The starting design is a 67-residue minibinder that rests two helices and a long C-terminal loop against a glyoxalase from Bradyrhizobium. Every structure and binding outcome here is computed, not measured.

Target sequence: MSTPARPELIFDHVGLVVRDLKSGLTNVCSLLPIVSATRVYDDQVLGVSVQFLRDAGGVMFELIAPLGDNSPVAKIAVSGKGVINQVAYRVENLAEAAKYFRARGATPTGAAKSAVAFDGAPVQFFLTREFVVIELIESEGASREFVPV

Starting design: GEAERQAMLKKLRDAMIEALKAHKKDPNSPEAIKKKAEVQKAFDEYMKKYPDDANIDLGIPYLPFSV

Co-folded model of the target and the binder:
């Protein structure tokens, strides 16, 4: 039995952990050519507030700030050690893509979870052998509306 | 059984936590390299026994370096 082909993966964003979204947005816009941004999405299940940014070259970033006292990003956000946390890709079928990832030694950190920023679509995080974080998102991502900054 | 599966998941989770701590301290240290290999070994053993398990949940935050 041959190894299944890689499912189609479409780049979505690079995740950046910030102390808070307001200062994070101001700082990133002062340095990078950000041309548009979404509204803030508060996700109580994931414990984060997020906001997507798009730069002049079409690269998308996700600013990630803590939401709630038990946020998974709380320690990193206050450490002052800026963090590029993950790269994220959209897929048509998370179960198939996750199976492909597991077969190649990418370890899921947890089960798939519903993400507010993608209208409740499931997302799942993986650690590669090099401990790079990859997020897989079962969504086309079309619900996010960007407005000029 | 389910008890055996959970024991193997606990072994994997514990290995991952130790590897994350070592990686956070120094990702290129001999300790970090060794502990990442232990994660991969535990993961490979789990996947050999449960190759179709789509429901692996290690209970690690989606930002794993906050452990």
């Amino acid at each position: 039995m041959s190894t299944p082909a890689r499912p189609e993966l479409i780049f979505d964003h690079v995740g950046l952990v910030v102390r808070d979204l307001k200062s994070g947005l101001t700082n990133v816009c002062s340095l990078l050519p950000i041309v548009s941004a979404t509204r803030v999405y508060d996700d109580q299940v994931l414990g984060v507030s997020v906001q997507f940014l798009r730069d002049a070259g079409g690269v998308m970033f996700e600013l990630i700030a803590p939401l709630g006292d038990n946020s998974p990003v709380a320690k990193i956000a206050v450490s002052g050690k800026g963090v590029i946390n993950q790269v994220a890709y959209r897929v048509e079928n998370l179960a198939e893509a996750a199976k492909y990832f597991r077969a190649r030694g990418a370890t899921p950190t947890g089960a798939a979870k519903s993400a507010v920023a993608f209208d409740g679509a499931p997302v799942q995080f993986f650690l590669t052998r090099e401990f790079v974080v990859i997020e897989l998102i079962e969504s086309e991502g079309a619900s996010r509306e960007f407005v000029p900054v | 059984g389910e008890a055996e599966r959970q024991a193997m998941l606990k072994k994997l989770r514990d290995a991952m936590i130790e590897a994350l701590k070592a990686h956070k301290k120094d990702p290129n240290s001999p300790e970090a390299i060794k502990k990442k290999a232990e994660v991969q070994k535990a993961f490979d053993e789990y996947m050999k026994k449960y190759p179709d398990d789509a429901n692996i949940d290690l209970g690690i935050p989606y930002l794993p370096f906050s452990v």

On the binder's first helix, M16, A19, L20 and H23 gather around target F131, with M16 also reaching target T107 and L127. On the second helix, K36 meets target F131, Q40 target R129, and M47 target R102, while F43 lies across target R102 and G105 through P108. The binder loop follows target P108 through A111 using I56, D57 and I60, then sets Y62 against target V48, P72 and F125. Binder L63, P64 and F65 add mostly nonpolar contacts.

The first mutant combines Y62L and S66L in the loop, and it scores below the starting design. Leucine at 62 keeps target F125 and touches T109, but gives up V48 and P72. Position 66 goes from grazing the target to resting on its V133. Binder Q40 gains a hydrogen bond to target R129, while I60 stops packing against target T109. The new contacts apparently do not repay the losses, though neither substitution can be blamed alone.

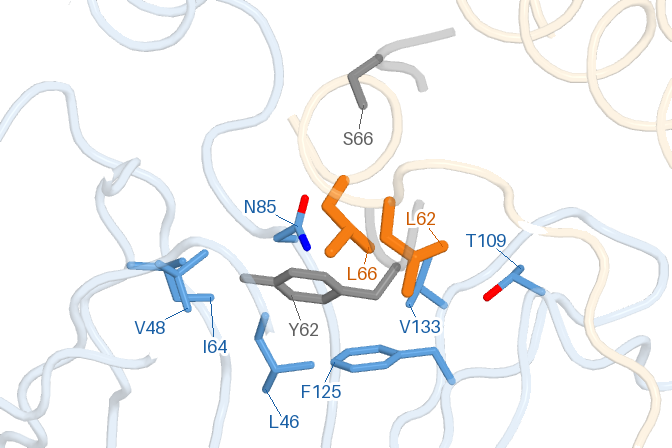
Y62L and S66L near target V48, T109, F125 and V133, with old side chains gray, new ones orange and target residues blue. Dashes in these pictures mark polar contacts in a single prediction; the discussion ignores those that don't recur across predictions.

With V39Y and Q40L on the second helix, computed binding goes up sharply, making this the best design so far. Valine hardly reaches target T107, whereas tyrosine hydrogen bonds to it and lies against T107, L127 and F131. Leucine at 40 retains the contact with target R129, whose backbone now hydrogen bonds to binder K36. A ring tipped with a hydroxyl plausibly suits this nonpolar patch and its threonine, but the credit belongs to the pair, and both carry forward.

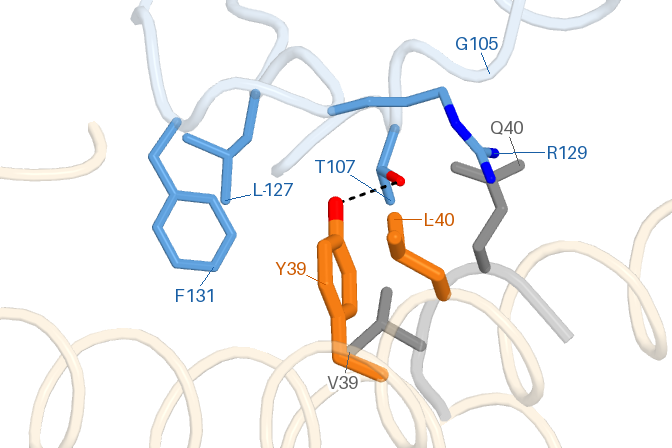
V39Y and Q40L beside target T107, L127, R129 and F131.

L40M and F43M, on the same helix, have a strongly negative predicted effect. Methionine at 40 still meets target R129. At 43, however, a footprint spanning target R102 and G105 through P108 shrinks to T107. A flexible chain seems a poor replacement for a flat ring over this target loop, although the substitution at 40 may contribute.

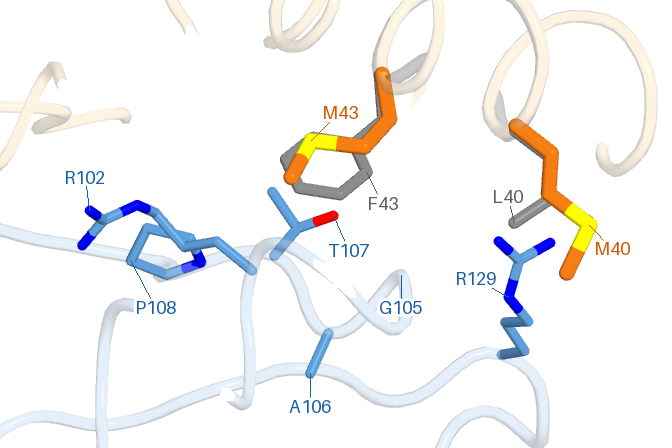
L40M and F43M with target R102, G105 through P108, and R129.

The loop mutant Y62D with L63E is a far poorer predicted binder than the best design so far. The tyrosine covers target L46, V48, I64, P72, V73 and F125, but aspartate only brushes P72. Glutamate finds no stable contact, forfeiting leucine's packing against target T109 and L127 and its backbone hydrogen bond to N85. The cost of stripping water from carboxylates probably keeps them off this largely hydrophobic surface.

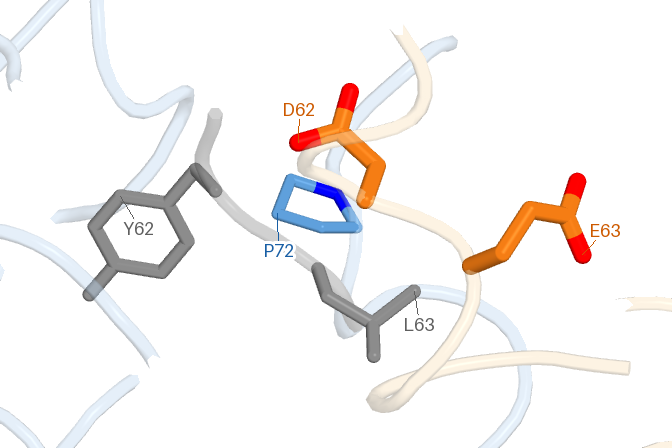
Y62D and L63E near target P72, with the old binder laid onto the new pose.

Pairing H23Y on the first helix with I60D in the loop outperforms the best design so far in silico, and both substitutions are kept. Tyrosine, like histidine, leans on target F131, perhaps benefiting from its broader ring. Position 60 trades its backbone hydrogen bonds with target T109 for contact with P72. Binder P61 now hydrogen bonds to target T109 through its backbone and touches F125. This suggests a shift in how the loop sits, with no evident role for the new charge.

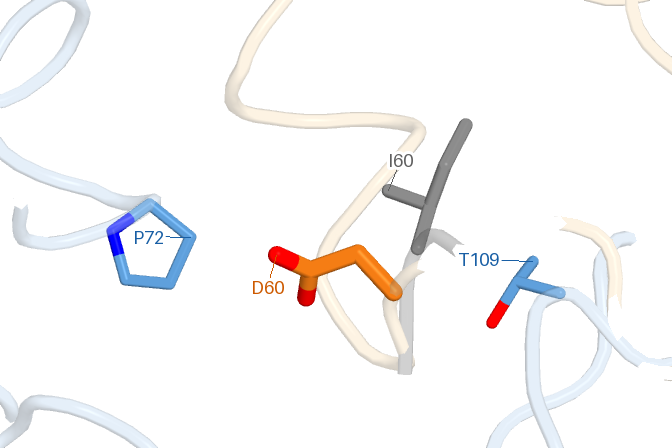
I60D beside target P72 and T109.

M16K on the first helix, together with D60L, sends computed binding steeply down. The mutant cannot be placed reliably on the target, so there are no new contacts to read. Methionine at 16 sits against target T107, T109 and L127, where burying a lysine could be costly. Replacing the aspartate next to target P72 might also unsettle the loop.

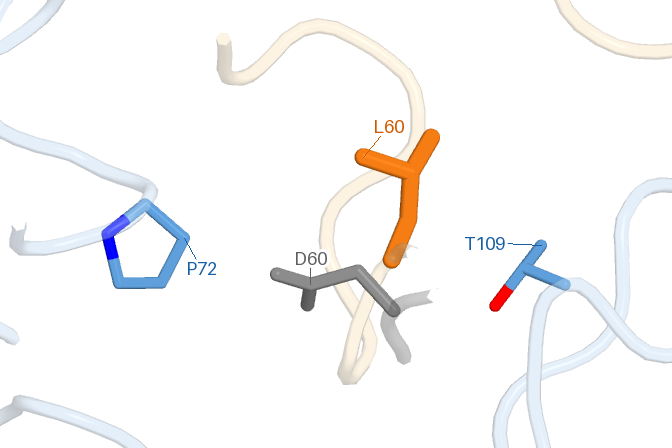
D60L with target P72 and T109.

F43Y on the second helix and I56L in the loop score far below the best design so far. Tyrosine adds hydrogen bonds to the backbone of target R102 and A106, but its packing narrows to G105 and T107. Leucine keeps target P108 and adds R102. Elsewhere, binder M16 loses target T109, and Y39 no longer packs against target T107. Accommodating the hydroxyl or the differently branched leucine may displace the helices, outweighing the added hydrogen bonds.

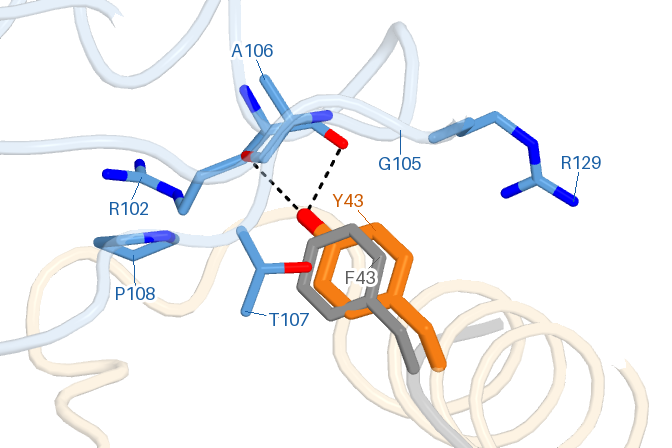
F43Y among target R102, G105 through P108, and R129.

The loop substitutions A54E and Y62L leave computed binding about level, and neither is kept. Position 54 skims the target near R102 before and after. Leucine at 62 holds target P72 and F125 while releasing L46, V48 and V73. Binder F65 picks up target V73 and Q86, and S66 forms a backbone hydrogen bond with target P72. The tail may be compensating, so a smaller hydrophobic residue at 62 appears tolerable in this setting.

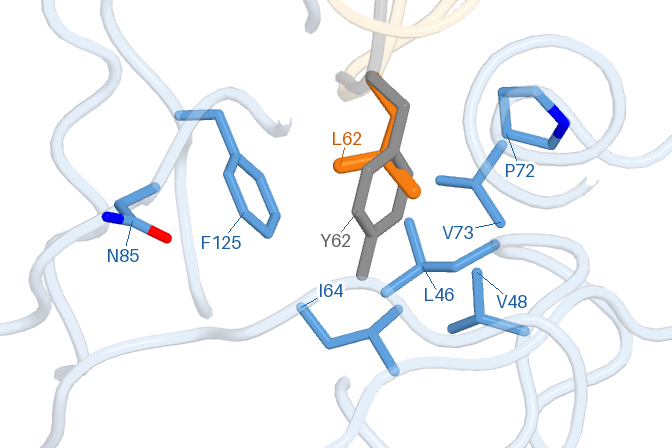
Y62L among target L46, V48, P72, V73 and F125.

For D44Y on the second helix and V67D at the C terminus, the predicted effect is strongly negative. Aspartate at 44 forms a salt bridge with target R129, and tyrosine puts no lasting contact in its place. Position 67 has no settled partner in either form. Binder M16 also loses target T107 and T109. The missing charge pair is a plausible cause, though it is not isolated.

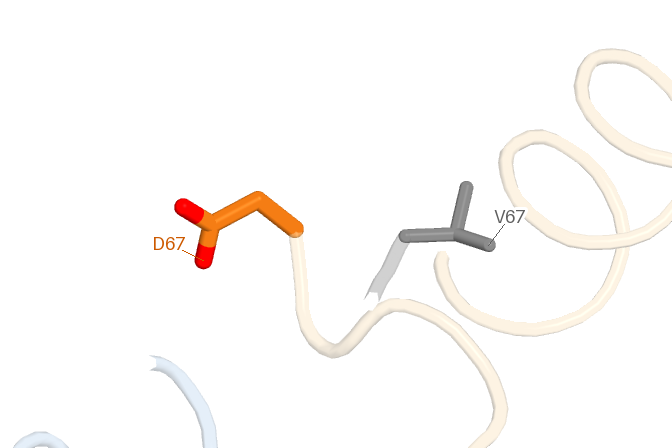
V67D with the old binder laid onto the new pose and no target residue close enough to draw.

D57L with D60M, both in the loop, underperforms badly in silico. Beforehand, D57 lies against target G110 and A111, and D60 against target P72. Afterwards no trustworthy arrangement of the complex emerges, so contacts cannot explain the result. Making both sites hydrophobic may change the loop's preferred shape.

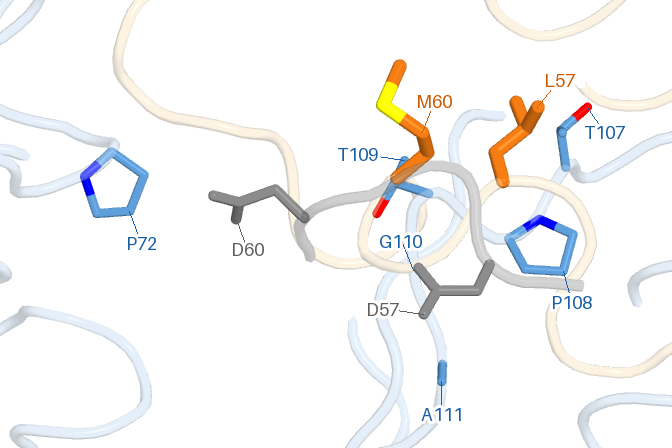
D57L and D60M laid onto the earlier design's pose, near target P72 and T107 through A111.

Computed binding falls a long way with F43L and Y62L. Leucine at 43 reaches target G105 and T107 but misses R102, A106 and P108. Leucine at 62 keeps target L46, P72 and F125 while losing V48 and V73. Binder Y39 also loses packing against target T107 and L127. Since Y62L is tolerated alongside A54E, suspicion falls mainly on removing the helix's ring at 43.

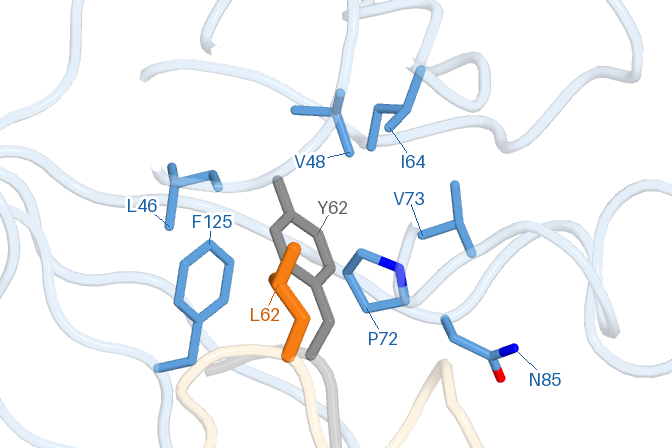
Y62L beside target L46, V48, P72, V73 and F125.

Y23V and Y39L, one on each helix, give a much poorer predicted binder. Both smaller side chains still touch target F131, but leucine at 39 loses the hydrogen bond to target T107 and the packing against T107 and L127. The backbone hydrogen bond between binder L58 and target T109 goes too. This fits the idea that 39 needs tyrosine's reach and hydroxyl, although shrinking 23 may share the blame.

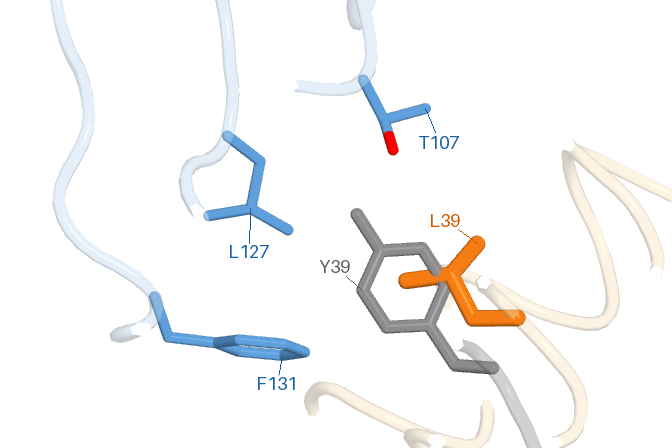
Y39L with target T107, L127 and F131.

Near the end of the loop, F65L and S66I score above the best design so far, and both carry forward. Position 65 keeps target N85 and exchanges V133 for I76. Isoleucine at 66 meets target P72 as serine does, but offers the proline ring more nonpolar surface. Binder G59 gains a backbone hydrogen bond with target T109. Aliphatic side chains may fit this edge better, even though binder Y39 loses target L127 and Y62 loses target L46.

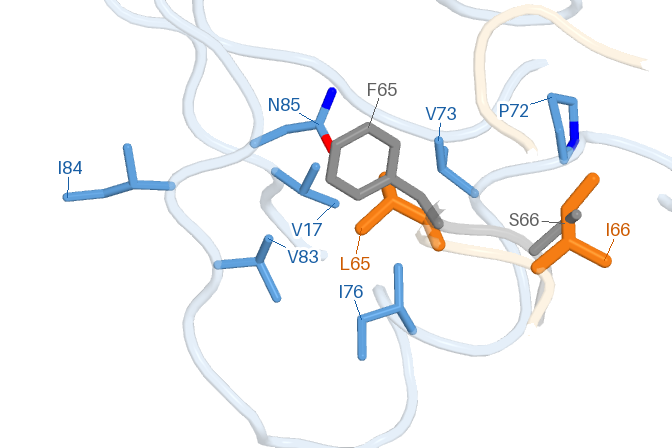
F65L and S66I near target P72, V73, I76 and N85.

Y23Q on the first helix and Y62F in the loop have a negative predicted effect. Glutamine still touches target F131, and phenylalanine retains target V48, P72, V73 and F125. Binder D44 even regains its salt bridge with target R129. The contacts do not explain the decline, which could reflect the missing ring at 23 or the missing hydroxyl at 62.

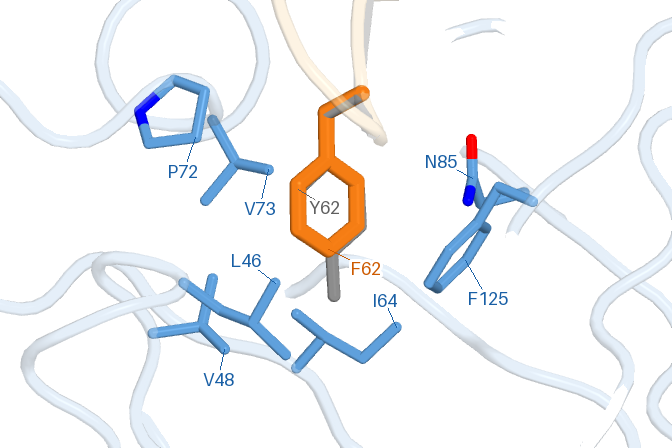
Y62F among target V48, P72, V73 and F125.

The mutant carrying M16L on the first helix and I56S in the loop underperforms in silico by a wide margin. Leucine keeps target L127 and adds F131, but leaves T107 and T109. Serine only grazes target P108, where isoleucine makes firm contact. Binder F43 also comes away from target R102 and A106. Losing methionine's reach, isoleucine's bulk or both probably loosens the fit around this target loop.

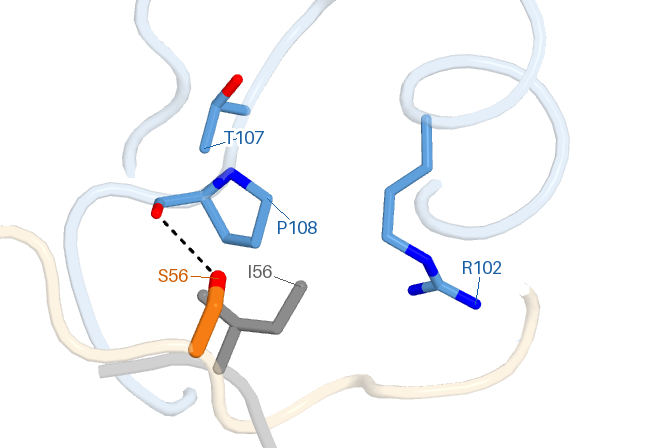
I56S near target R102, T107 and P108.

With D53Y and I56V in the loop, computed binding goes down markedly. The backbone hydrogen bond from position 53 to target R102 disappears, and tyrosine finds no consistent partner. Valine still rests on target P108, though it is a carbon smaller. Binder G59 loses its backbone hydrogen bond with target T109, while D44 regains the salt bridge to target R129. Either substitution could be disturbing the loop's path.

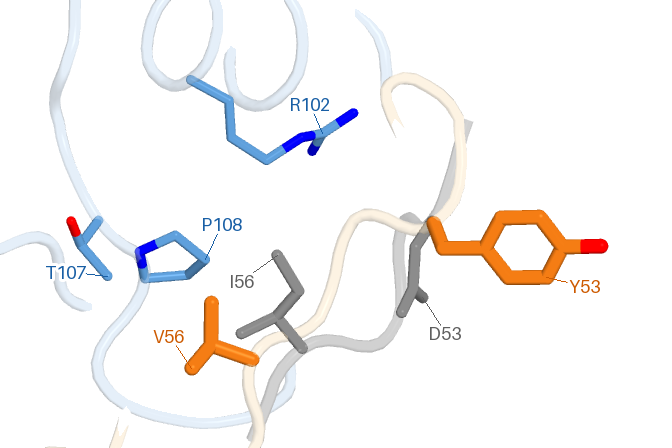
D53Y and I56V near target R102, T107 and P108.

The best design overall carries H23Y, V39Y, Q40L, I60D, F65L and S66I. It is a far better predicted binder than the starting design, and its interface is modelled with confidence.

Final design: GEAERQAMLKKLRDAMIEALKAYKKDPNSPEAIKKKAEYLKAFDEYMKKYPDDANIDLGDPYLPLIV

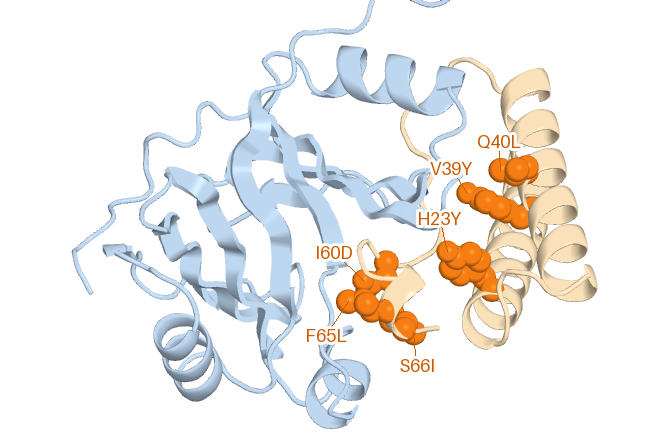
The whole final complex, with the target pale blue, the binder pale orange and side chains that differ from the start as orange spheres.

Against this target, the predictions favor helices that cover its T107, L127 and F131 with large nonpolar and aromatic side chains: methionine at binder position 16, tyrosine at 23, and a tyrosine at 39 that can hydrogen bond to target T107. They favor phenylalanine at 43, spread over target R102 and G105 through P108, with isoleucine at 56 against P108. Because substitutions come in pairs, these individual preferences are inferences.

Along the binder loop, the predictions favor backbone hydrogen bonds to target T109 from positions 58, 59 and 61, and to target R102 from 53. Position 62 suits a hydrophobic side chain facing target V48, P72 and F125, with tyrosine the safest choice and leucine tolerated in one setting. Aliphatic residues suit 65 and 66. The models disfavor mutants that put charge at 16, 62 or 63, shrink 23, 39 or 56, alter the ring at 43, or replace the aspartates at 44, 53, 57 or 60 with bulky, less polar residues.